# Tuning a minibinder against an Hsp90 activator family protein

The starting design is a helical, 90-residue minibinder aimed at a bacterial protein of the Activator of Hsp90 ATPase 1 family. Nothing here is measured in a lab: every structure and every outcome is a computed prediction.

Target: MSHFTATQFARSGVIRCDAAIEDVFPLLCPKREEEWVPGWECETIWSKSGYNEEGAIFRTRKPFGTELYWTTLRYDLPQKAIDFLIVAPHRYQFRFTIDLHVEREQALLLTFTHVFTSVSDEGNQFLAQYREEDFAERLKHLETLLNHHLKNITT

Starting design: DDDDEEKAALIFLLLYLFVKGGISIEDIENALRSAGFSEEQVEWVRRQASSPAIRDFIRWAYDEASSSGDSSDEEALVKISKFFKFFFLY

The two are predicted to dock like this:
């Protein structure tokens, strides 16, 4: 008799942007990441605007990796929050939240939080290989890319 | 794991050479097929050759590597490829 036992854990970190929230918030969109994340590909499955909005659905795939389905659960500039459910079919899913904090004019902090939950033994095996230092390095590189992009569009 | 890193490095090298005008898109596709990439992966790389994000990243990363000291194109490419892999593999 075999049983599936789910694994759940969180990763969190901060990205600093030298820009106003009005310039950054629209870029926090799986479709807009094609503009500033090298190699990123996104298909908009459902969205009235074609971009991020509550209820939007996107699909992304990495060249050697998993196809992911994104559902935007929250897209709230007044409350400075974005919330996604992201599903790797048959393996795992995660909640990806972005909380934005305005430090001062042209200084913005983005807190990225991922809460992973496996949905199969295969998912458990995949998530067991995901190290905390990989998350931290990814965020540092995203910070670099986002700030580079922001410089290009505000000059 | 190591095989994926080698494949990511090859992809980056080919895109770099393409952006700098040293090879054609056909050259990229042929090199990838010879290295055992699937047709889906080859098509993905072909699309990246037209990507503004890829072109901007390659140009910017090369300029950063070159301005950090007296370095060869090979040294710049090694530094850039490590940066690049985090977005294809992780």
């Amino acid at each position: 008799m075999s049983h599936f036992t789910a694994t759940q854990f969180a990763r969190s970190g901060v990205i600093r942007c030298d820009a106003a929230i009005e310039d950054v918030f629209p870029l926090l969109c799986p479709k807009r990441e094609e503009e500033w994340v090298p190699g990123w590909e996104c298909e908009t499955i459902w969205s009235k605007s074609g971009y991020n909005e509550e209820g939007a659905i996107f699909r992304t795939r990495k060249p050697f990796g998993t196809e992911l389905y994104w559902t935007t659960l929250r897209y709230d500039l007044p409350q400075k929050a974005i919330d996604f459910l992201i599903v790797a079919p048959h393996r795992y899913q995660f909640r990806f939240t972005i909380d934005l904090h305005v430090e001062r004019e042209q200084a913005l902090l983005l807190t990225f939080t991922h809460v992973f939950t496996s949905v199969s033994d295969e998912g458990n095996q995949f998530l067991a290989q995901y190290r905390e230092e990989d998350f931290a390095e990814r965020l540092k590189h995203l910070e670099t890319l986002l700030n580079h992009h922001l410089k290009n569009i505000t000059t | 794991d190591d095989d994926d890193e080698e494949k990511a490095a090859l992809i980056f090298l080919l895109l770099y050479l393409f952006v700098k005008g040293g090879i054609s898109i056909e050259d990229i596709e042929n090199a990838l097929r010879s290295a055992g990439f699937s047709e889906e992966q080859v098509e993905w790389v072909r699309r990246q050759a037209s990507s503004p994000a890829i072109r901007d990243f390659i140009r910017w990363a090369y300029d950063e590597a070159s301005s950090s000291g007296d370095s060869s194109d090979e040294e710049a490419l090694v530094k850039i490829s490590k940066f690049f892999k985090f977005f294809f593999l992780y």

Binder helices 1 and 3 gather around Phe64 in a target loop, and helix 3 also reaches the target's Gly39 and Glu41. Helices 4 and 5 cover the target's Pro38 and a target helix bearing His141, Leu145 and His148.

Mutations are always in the binder, and the residues they touch are the target's. The starting design is the first running best.

## 1. A8L

Problem: Ala8, in helix 1, only grazes Phe64. What does a larger leucine do?

Solution: The mutant scores about level, so the running best stands. Leu8 also only grazes the ring, apparently adding little useful contact.

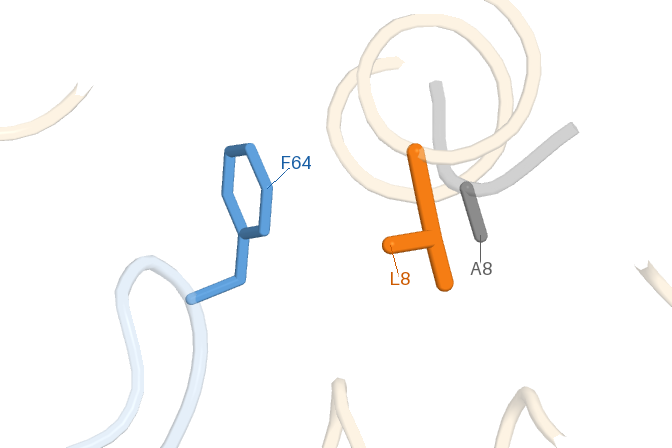
A8L beside target Phe64, with the old side chain gray, the new one orange and target residues blue. The close-ups each come from a single predicted structure, whose polar contacts are dashed; the description keeps to bonds found in a majority of the models.

## 2. F86Y+F87I

Problem: In helix 5, Phe86 touches Glu137 and His141, while Phe87 covers Val37, His141, Leu142 and Leu145. How do tyrosine and isoleucine compare?

Solution: Predicted binding is essentially unchanged, and neither is kept. Tyr86 hydrogen-bonds to Asp134, but Ile87 leaves Val37 and binder Asp56 loses its bond to His148. Gains and losses may cancel.

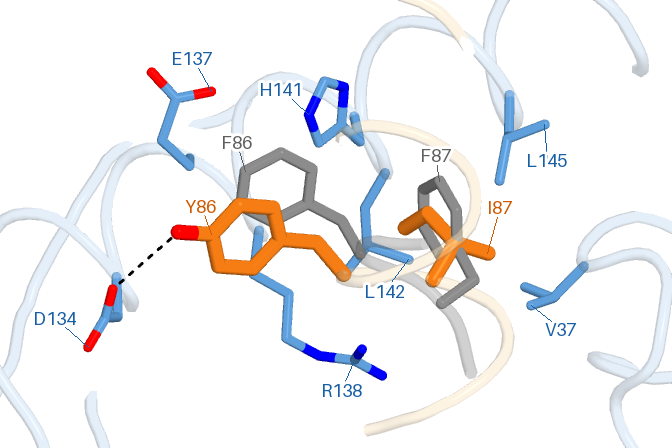
F86Y+F87I with target Val37, Asp134, Glu137, Arg138, His141, Leu142 and Leu145.

## 3. Q41W

Problem: Gln41, in helix 3, rests against Phe64. What happens with tryptophan?

Solution: The mutant ties with the running best and is set aside. Trp41 reaches Pro63 as well, but binder Ile11 and Phe37 lose Phe64, suggesting that one contact simply replaces others.

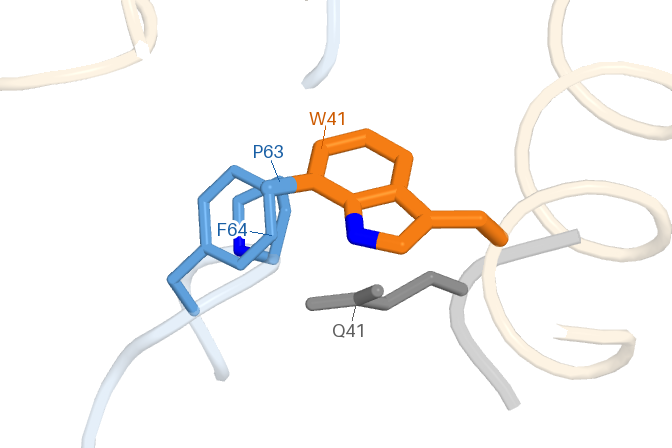
Q41W with target Pro63 and Phe64.

## 4. W44Y+F88Y

Problem: Trp44, in helix 3, lies against Gly39 and Pro63, and Phe88, in helix 5, also meets Pro63. What if both become tyrosine?

Solution: The mutant is expected to be a stronger binder and becomes the running best. Tyr44 keeps its contacts, adds Glu41 and hydrogen-bonds to the Gly39 backbone, while Tyr88 only brushes Phe64. Binder Ala8 now meets Phe64. A ring with a hydroxyl plausibly suits the loop's exposed backbone, though neither mutation is tested alone.

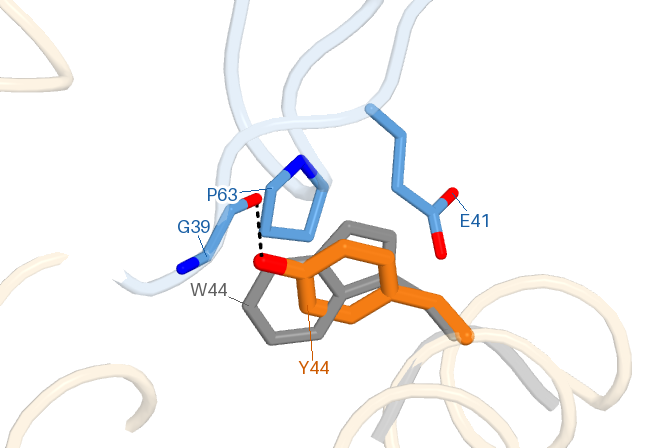
W44Y with target Gly39, Glu41 and Pro63.

## 5. I11N+F83H

Problem: Ile11, in helix 1, touches Phe64, and Phe83, in helix 5, covers His141, Thr144 and Leu145. How do more polar residues fare?

Solution: The score hardly moves, and the running best stays. Asn11 nearly loses Phe64, while His83 hydrogen-bonds to His141 and the Pro38 backbone, perhaps offsetting lost hydrophobic contact.

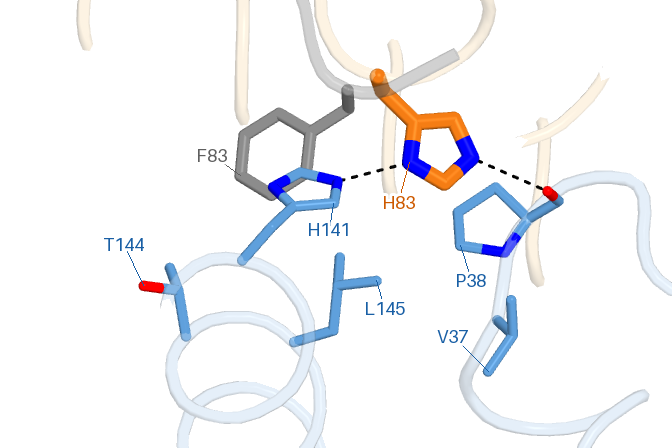
F83H with target Pro38, His141, Thr144 and Leu145.

## 6. E40Q+R47E

Problem: In helix 3, Glu40 forms a salt bridge with Arg61, and Arg47 forms one with Glu41. What follows from neutralizing the first and reversing the second?

Solution: The mutant scores far below the running best and is dropped. Its placement is too uncertain to read contacts from. Removing both bridges and setting an acid opposite Glu41 is a likely cause.

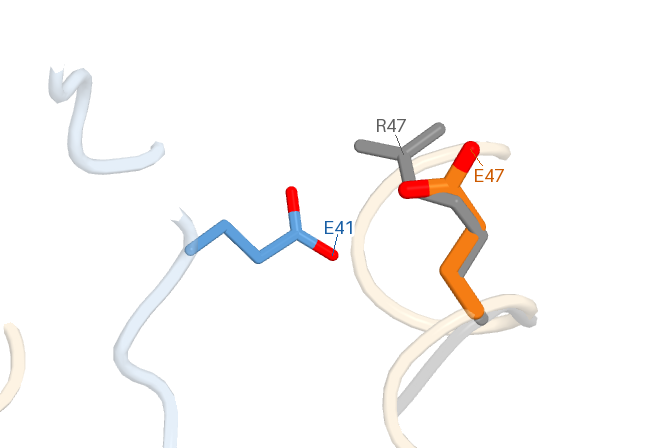
R47E near target Glu41, with the mutant laid onto the earlier design's pose.

## 7. D4E+Q48E

Problem: Asp4, in helix 1, touches Phe64. Gln48, in helix 3, meets Gly39 and hydrogen-bonds to Glu41. What does glutamate do at both?

Solution: A far weaker binder is expected, so both are discarded. No reliable pose emerges. Glu48 would replace a hydrogen-bond donor with a charge that repels Glu41, though D4E may contribute.

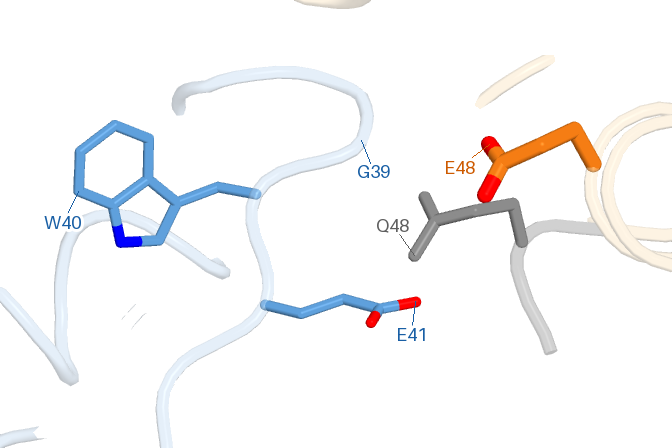
Q48E with target Gly39, Trp40 and Glu41.

## 8. L89M

Problem: Leu89, in the binder's tail, now touches Tyr130 and Asp134. Does methionine change anything?

Solution: The two score alike, and leucine stays. Met89 merely skims Phe64, hinting that the tail can shift at little cost.

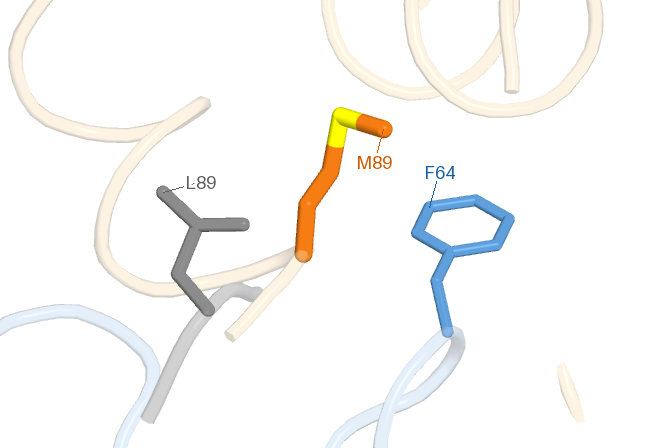
L89M near target Phe64, with the old binder laid onto the new pose.

## 9. F83L+F87D

Problem: Phe83 covers His141, Thr144 and Leu145. Phe87 touches Val37 and Pro38, and its backbone bonds to Lys62. What if both helix 5 rings go?

Solution: The mutant scores on a par with the running best and is not adopted. Leu83 retains His141 and Thr144, and Asp87 gains a salt bridge with Arg138, which may repay the lost packing.

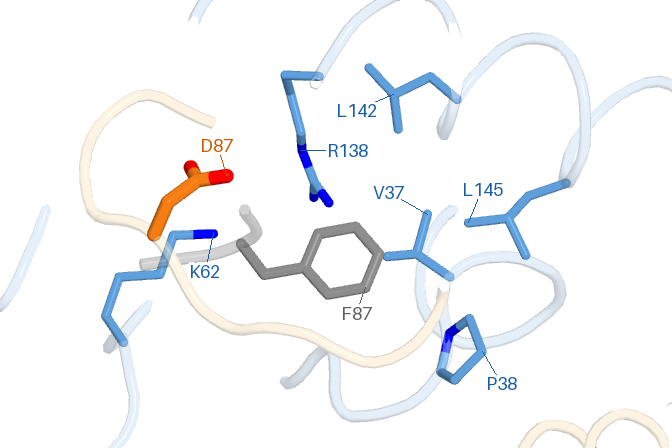
F87D with target Val37, Pro38, Lys62 and Arg138.

## 10. A53R+F83N

Problem: Ala53, in helix 4, sits loosely by the stretch from Glu34 to Pro38, while Phe83 covers His141, Thr144 and Leu145. How do arginine and asparagine fare?

Solution: This mutant scores below the running best and is dropped. Arg53 bonds to the Glu34 backbone and touches Glu35, but Asn83 keeps only a backbone bond to His141. Lost coverage of the target helix may outweigh the gain.

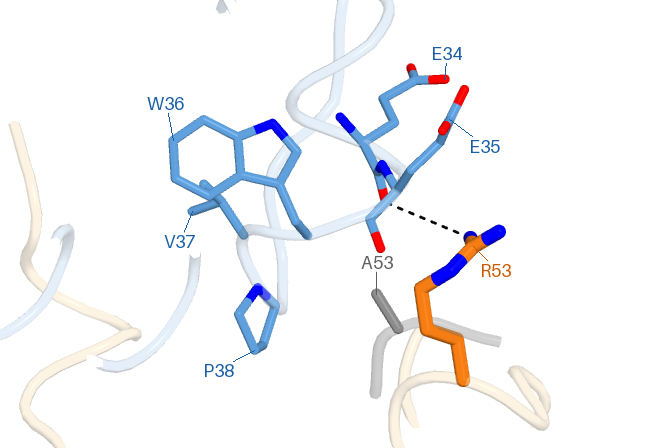
A53R with target Glu34, Glu35, Trp36, Val37 and Pro38.

## 11. R47N+D56T

Problem: Arg47 pairs with Glu41, and Asp56, in helix 4, hydrogen-bonds to His148. What do neutral replacements do?

Solution: The mutant is expected to be a much weaker binder and is rejected. Both new residues make only faint contact, and binder Gln48 also loses its bond to Glu41. Since mutant 2 loses the His148 bond without harm, releasing Glu41 is the likelier cause.

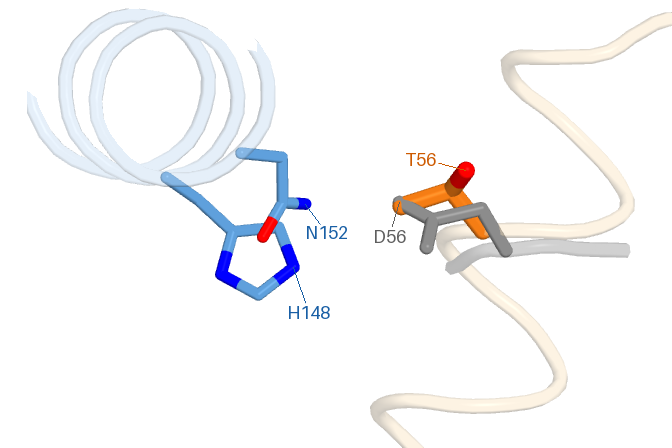
D56T with target His148 and Asn152.

## 12. I54S+K82Q

Problem: Ile54, in helix 4, leans on Pro38, and Lys82, in helix 5, hardly reaches His141. What do serine and glutamine bring?

Solution: Weaker binding is predicted, so the running best holds. Ser54 trades Pro38 for a bond to the Gly39 backbone, while Gln82 stays peripheral. The proline probably prefers a hydrophobic neighbor.

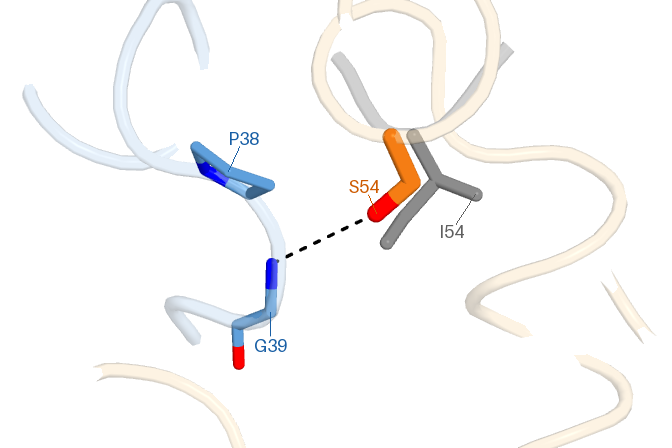
I54S with target Pro38 and Gly39.

## 13. A8L

Problem: In the running best, Ala8 rests against Phe64. What does leucine do in this setting?

Solution: The mutant scores above the running best and replaces it. Leu8 lies against Phe64, and binder Phe87 regains Leu142. The same mutation was neutral earlier, so the tyrosine pair may have brought position 8 close enough for extra hydrophobic bulk to count.

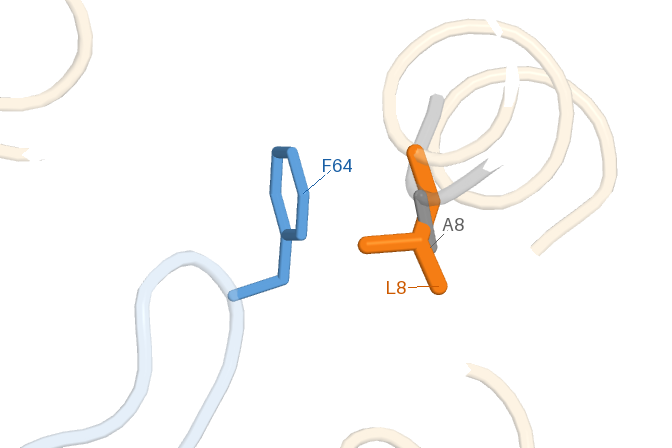
A8L with target Phe64.

## 14. F83Y+Y90E

Problem: Phe83 now touches Pro38, His141 and Leu145, and the backbone of terminal Tyr90 bonds to Lys62. How do tyrosine and glutamate compare?

Solution: No real difference is predicted, and neither carries forward. Tyr83 keeps only His141, while Glu90 hydrogen-bonds to Thr66, possibly an even exchange.

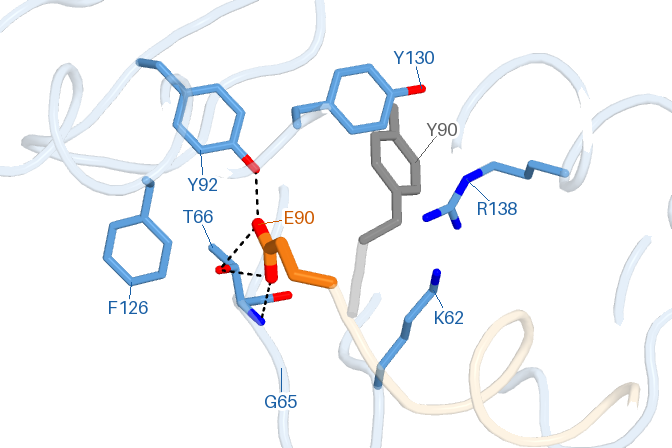
Y90E with target Lys62, Gly65, Thr66 and Arg138.

## 15. F57Y

Problem: Phe57, in helix 4, spans Pro38 and Leu145. Does a hydroxyl matter?

Solution: The mutant scores about the same, so phenylalanine remains. Tyr57 keeps both contacts and adds no hydrogen bond to the target, suggesting that the ring does the work.

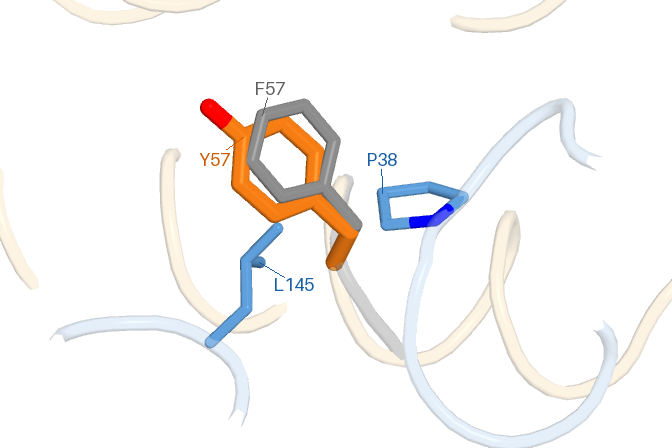
F57Y with target Pro38 and Leu145.

## 16. F87M+Y90N

Problem: Phe87 touches Val37, Leu142 and Leu145, and both it and Tyr90 bond to Lys62 through their backbones. What happens without these rings?

Solution: A stronger binder is expected, and this mutant becomes the running best. Asn90 keeps the Lys62 bond, while Met87 makes only light contact. The contacts do not explain the gain.

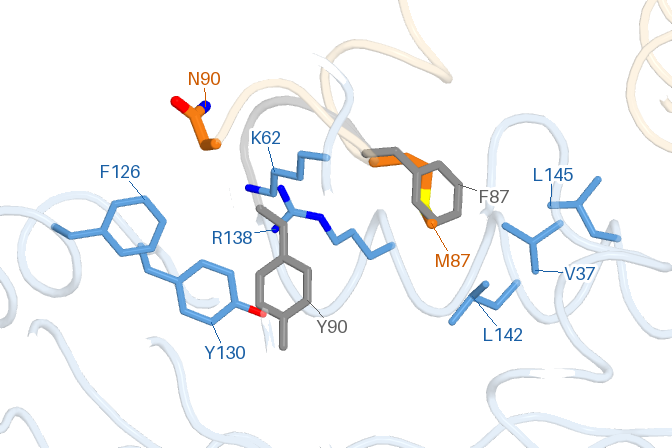
F87M+Y90N with target Val37, Lys62, Arg138, Leu142 and Leu145.

## 17. F83S+L89T

Problem: Phe83 covers Pro38, His141 and Leu145, while Leu89 now has no lasting target contact. What do small hydroxyl-bearing residues do?

Solution: The pair scores below the running best and is discarded. Ser83 hydrogen-bonds to His141 but gives up Pro38 and Leu145, and Thr89 stays free. Position 83 probably needs more bulk, as mutant 10 also suggests.

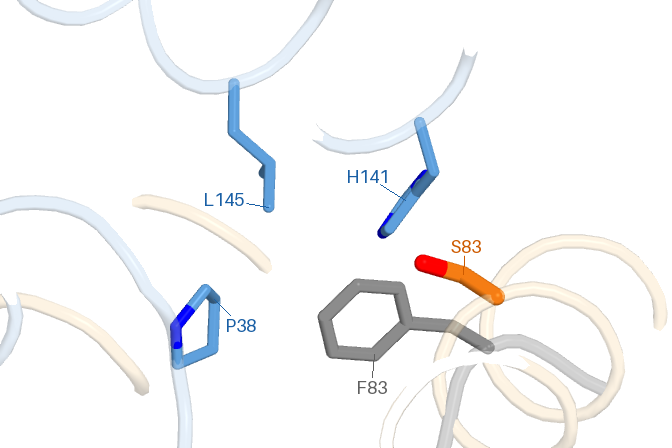
F83S with target Pro38, His141 and Leu145.

## 18. K85Y

Problem: Lys85, in helix 5, has no stable contact with the target. Does tyrosine make a difference?

Solution: The mutant is expected to be a weaker binder, so lysine stays. Tyr85 finds no partner either, but binder Tyr88 loses Pro38 and Asn90 loses its Lys62 bond. The effect may be indirect, through a shift of the binder's tail.

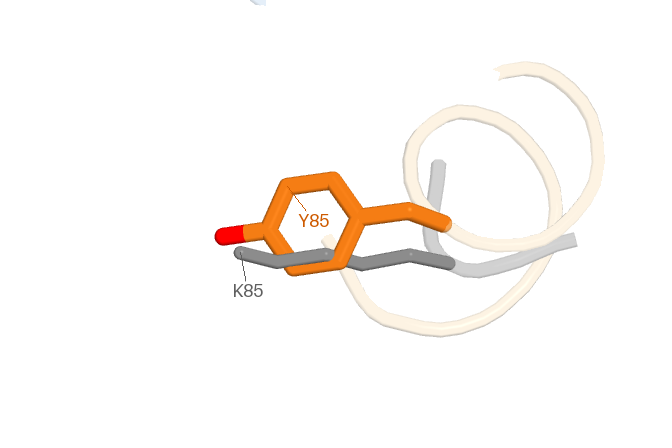
K85Y, with no target residue close enough to be drawn.

## What the target wants

The overall best is mutant 16, carrying A8L+W44Y+F87M+F88Y+Y90N. It scores far above the start, and its interface is predicted with confidence.

Final design: DDDDEEKLALIFLLLYLFVKGGISIEDIENALRSAGFSEEQVEYVRRQASSPAIRDFIRWAYDEASSSGDSSDEEALVKISKFFKFMYLN

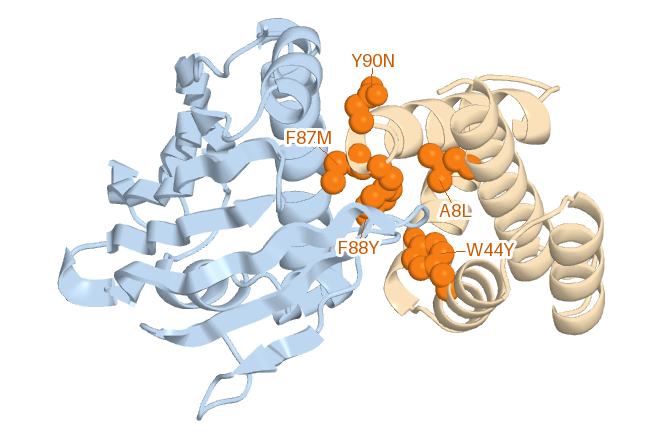
The final complex, with the target pale blue, the binder pale orange and side chains that differ from the start as orange spheres.

The predictions favor hydrophobic side chains around the target's Phe64, notably binder Leu8, and over its Pro38 and Leu145, where binder Ile54, Phe57 and Phe83 sit. Position 83 accepts histidine, leucine or tyrosine in paired mutations. Tyrosines at binder positions 44 and 88 suit the target loop from Pro38 to Trp40, both packing against it and hydrogen-bonding to its backbone in the final model.

The target's Glu41 appears to want a positive charge and a hydrogen-bond donor, supplied by binder Arg47 and Gln48, with binder Glu40 pairing with target Arg61 nearby. Every large drop involves position 47 or 48, though always alongside another mutation. Binder positions 87 and 90 need no aromatic ring.

The predictions argue against acids facing the target's Glu41, small polar residues at binder positions 54 and 83, and tyrosine at position 85.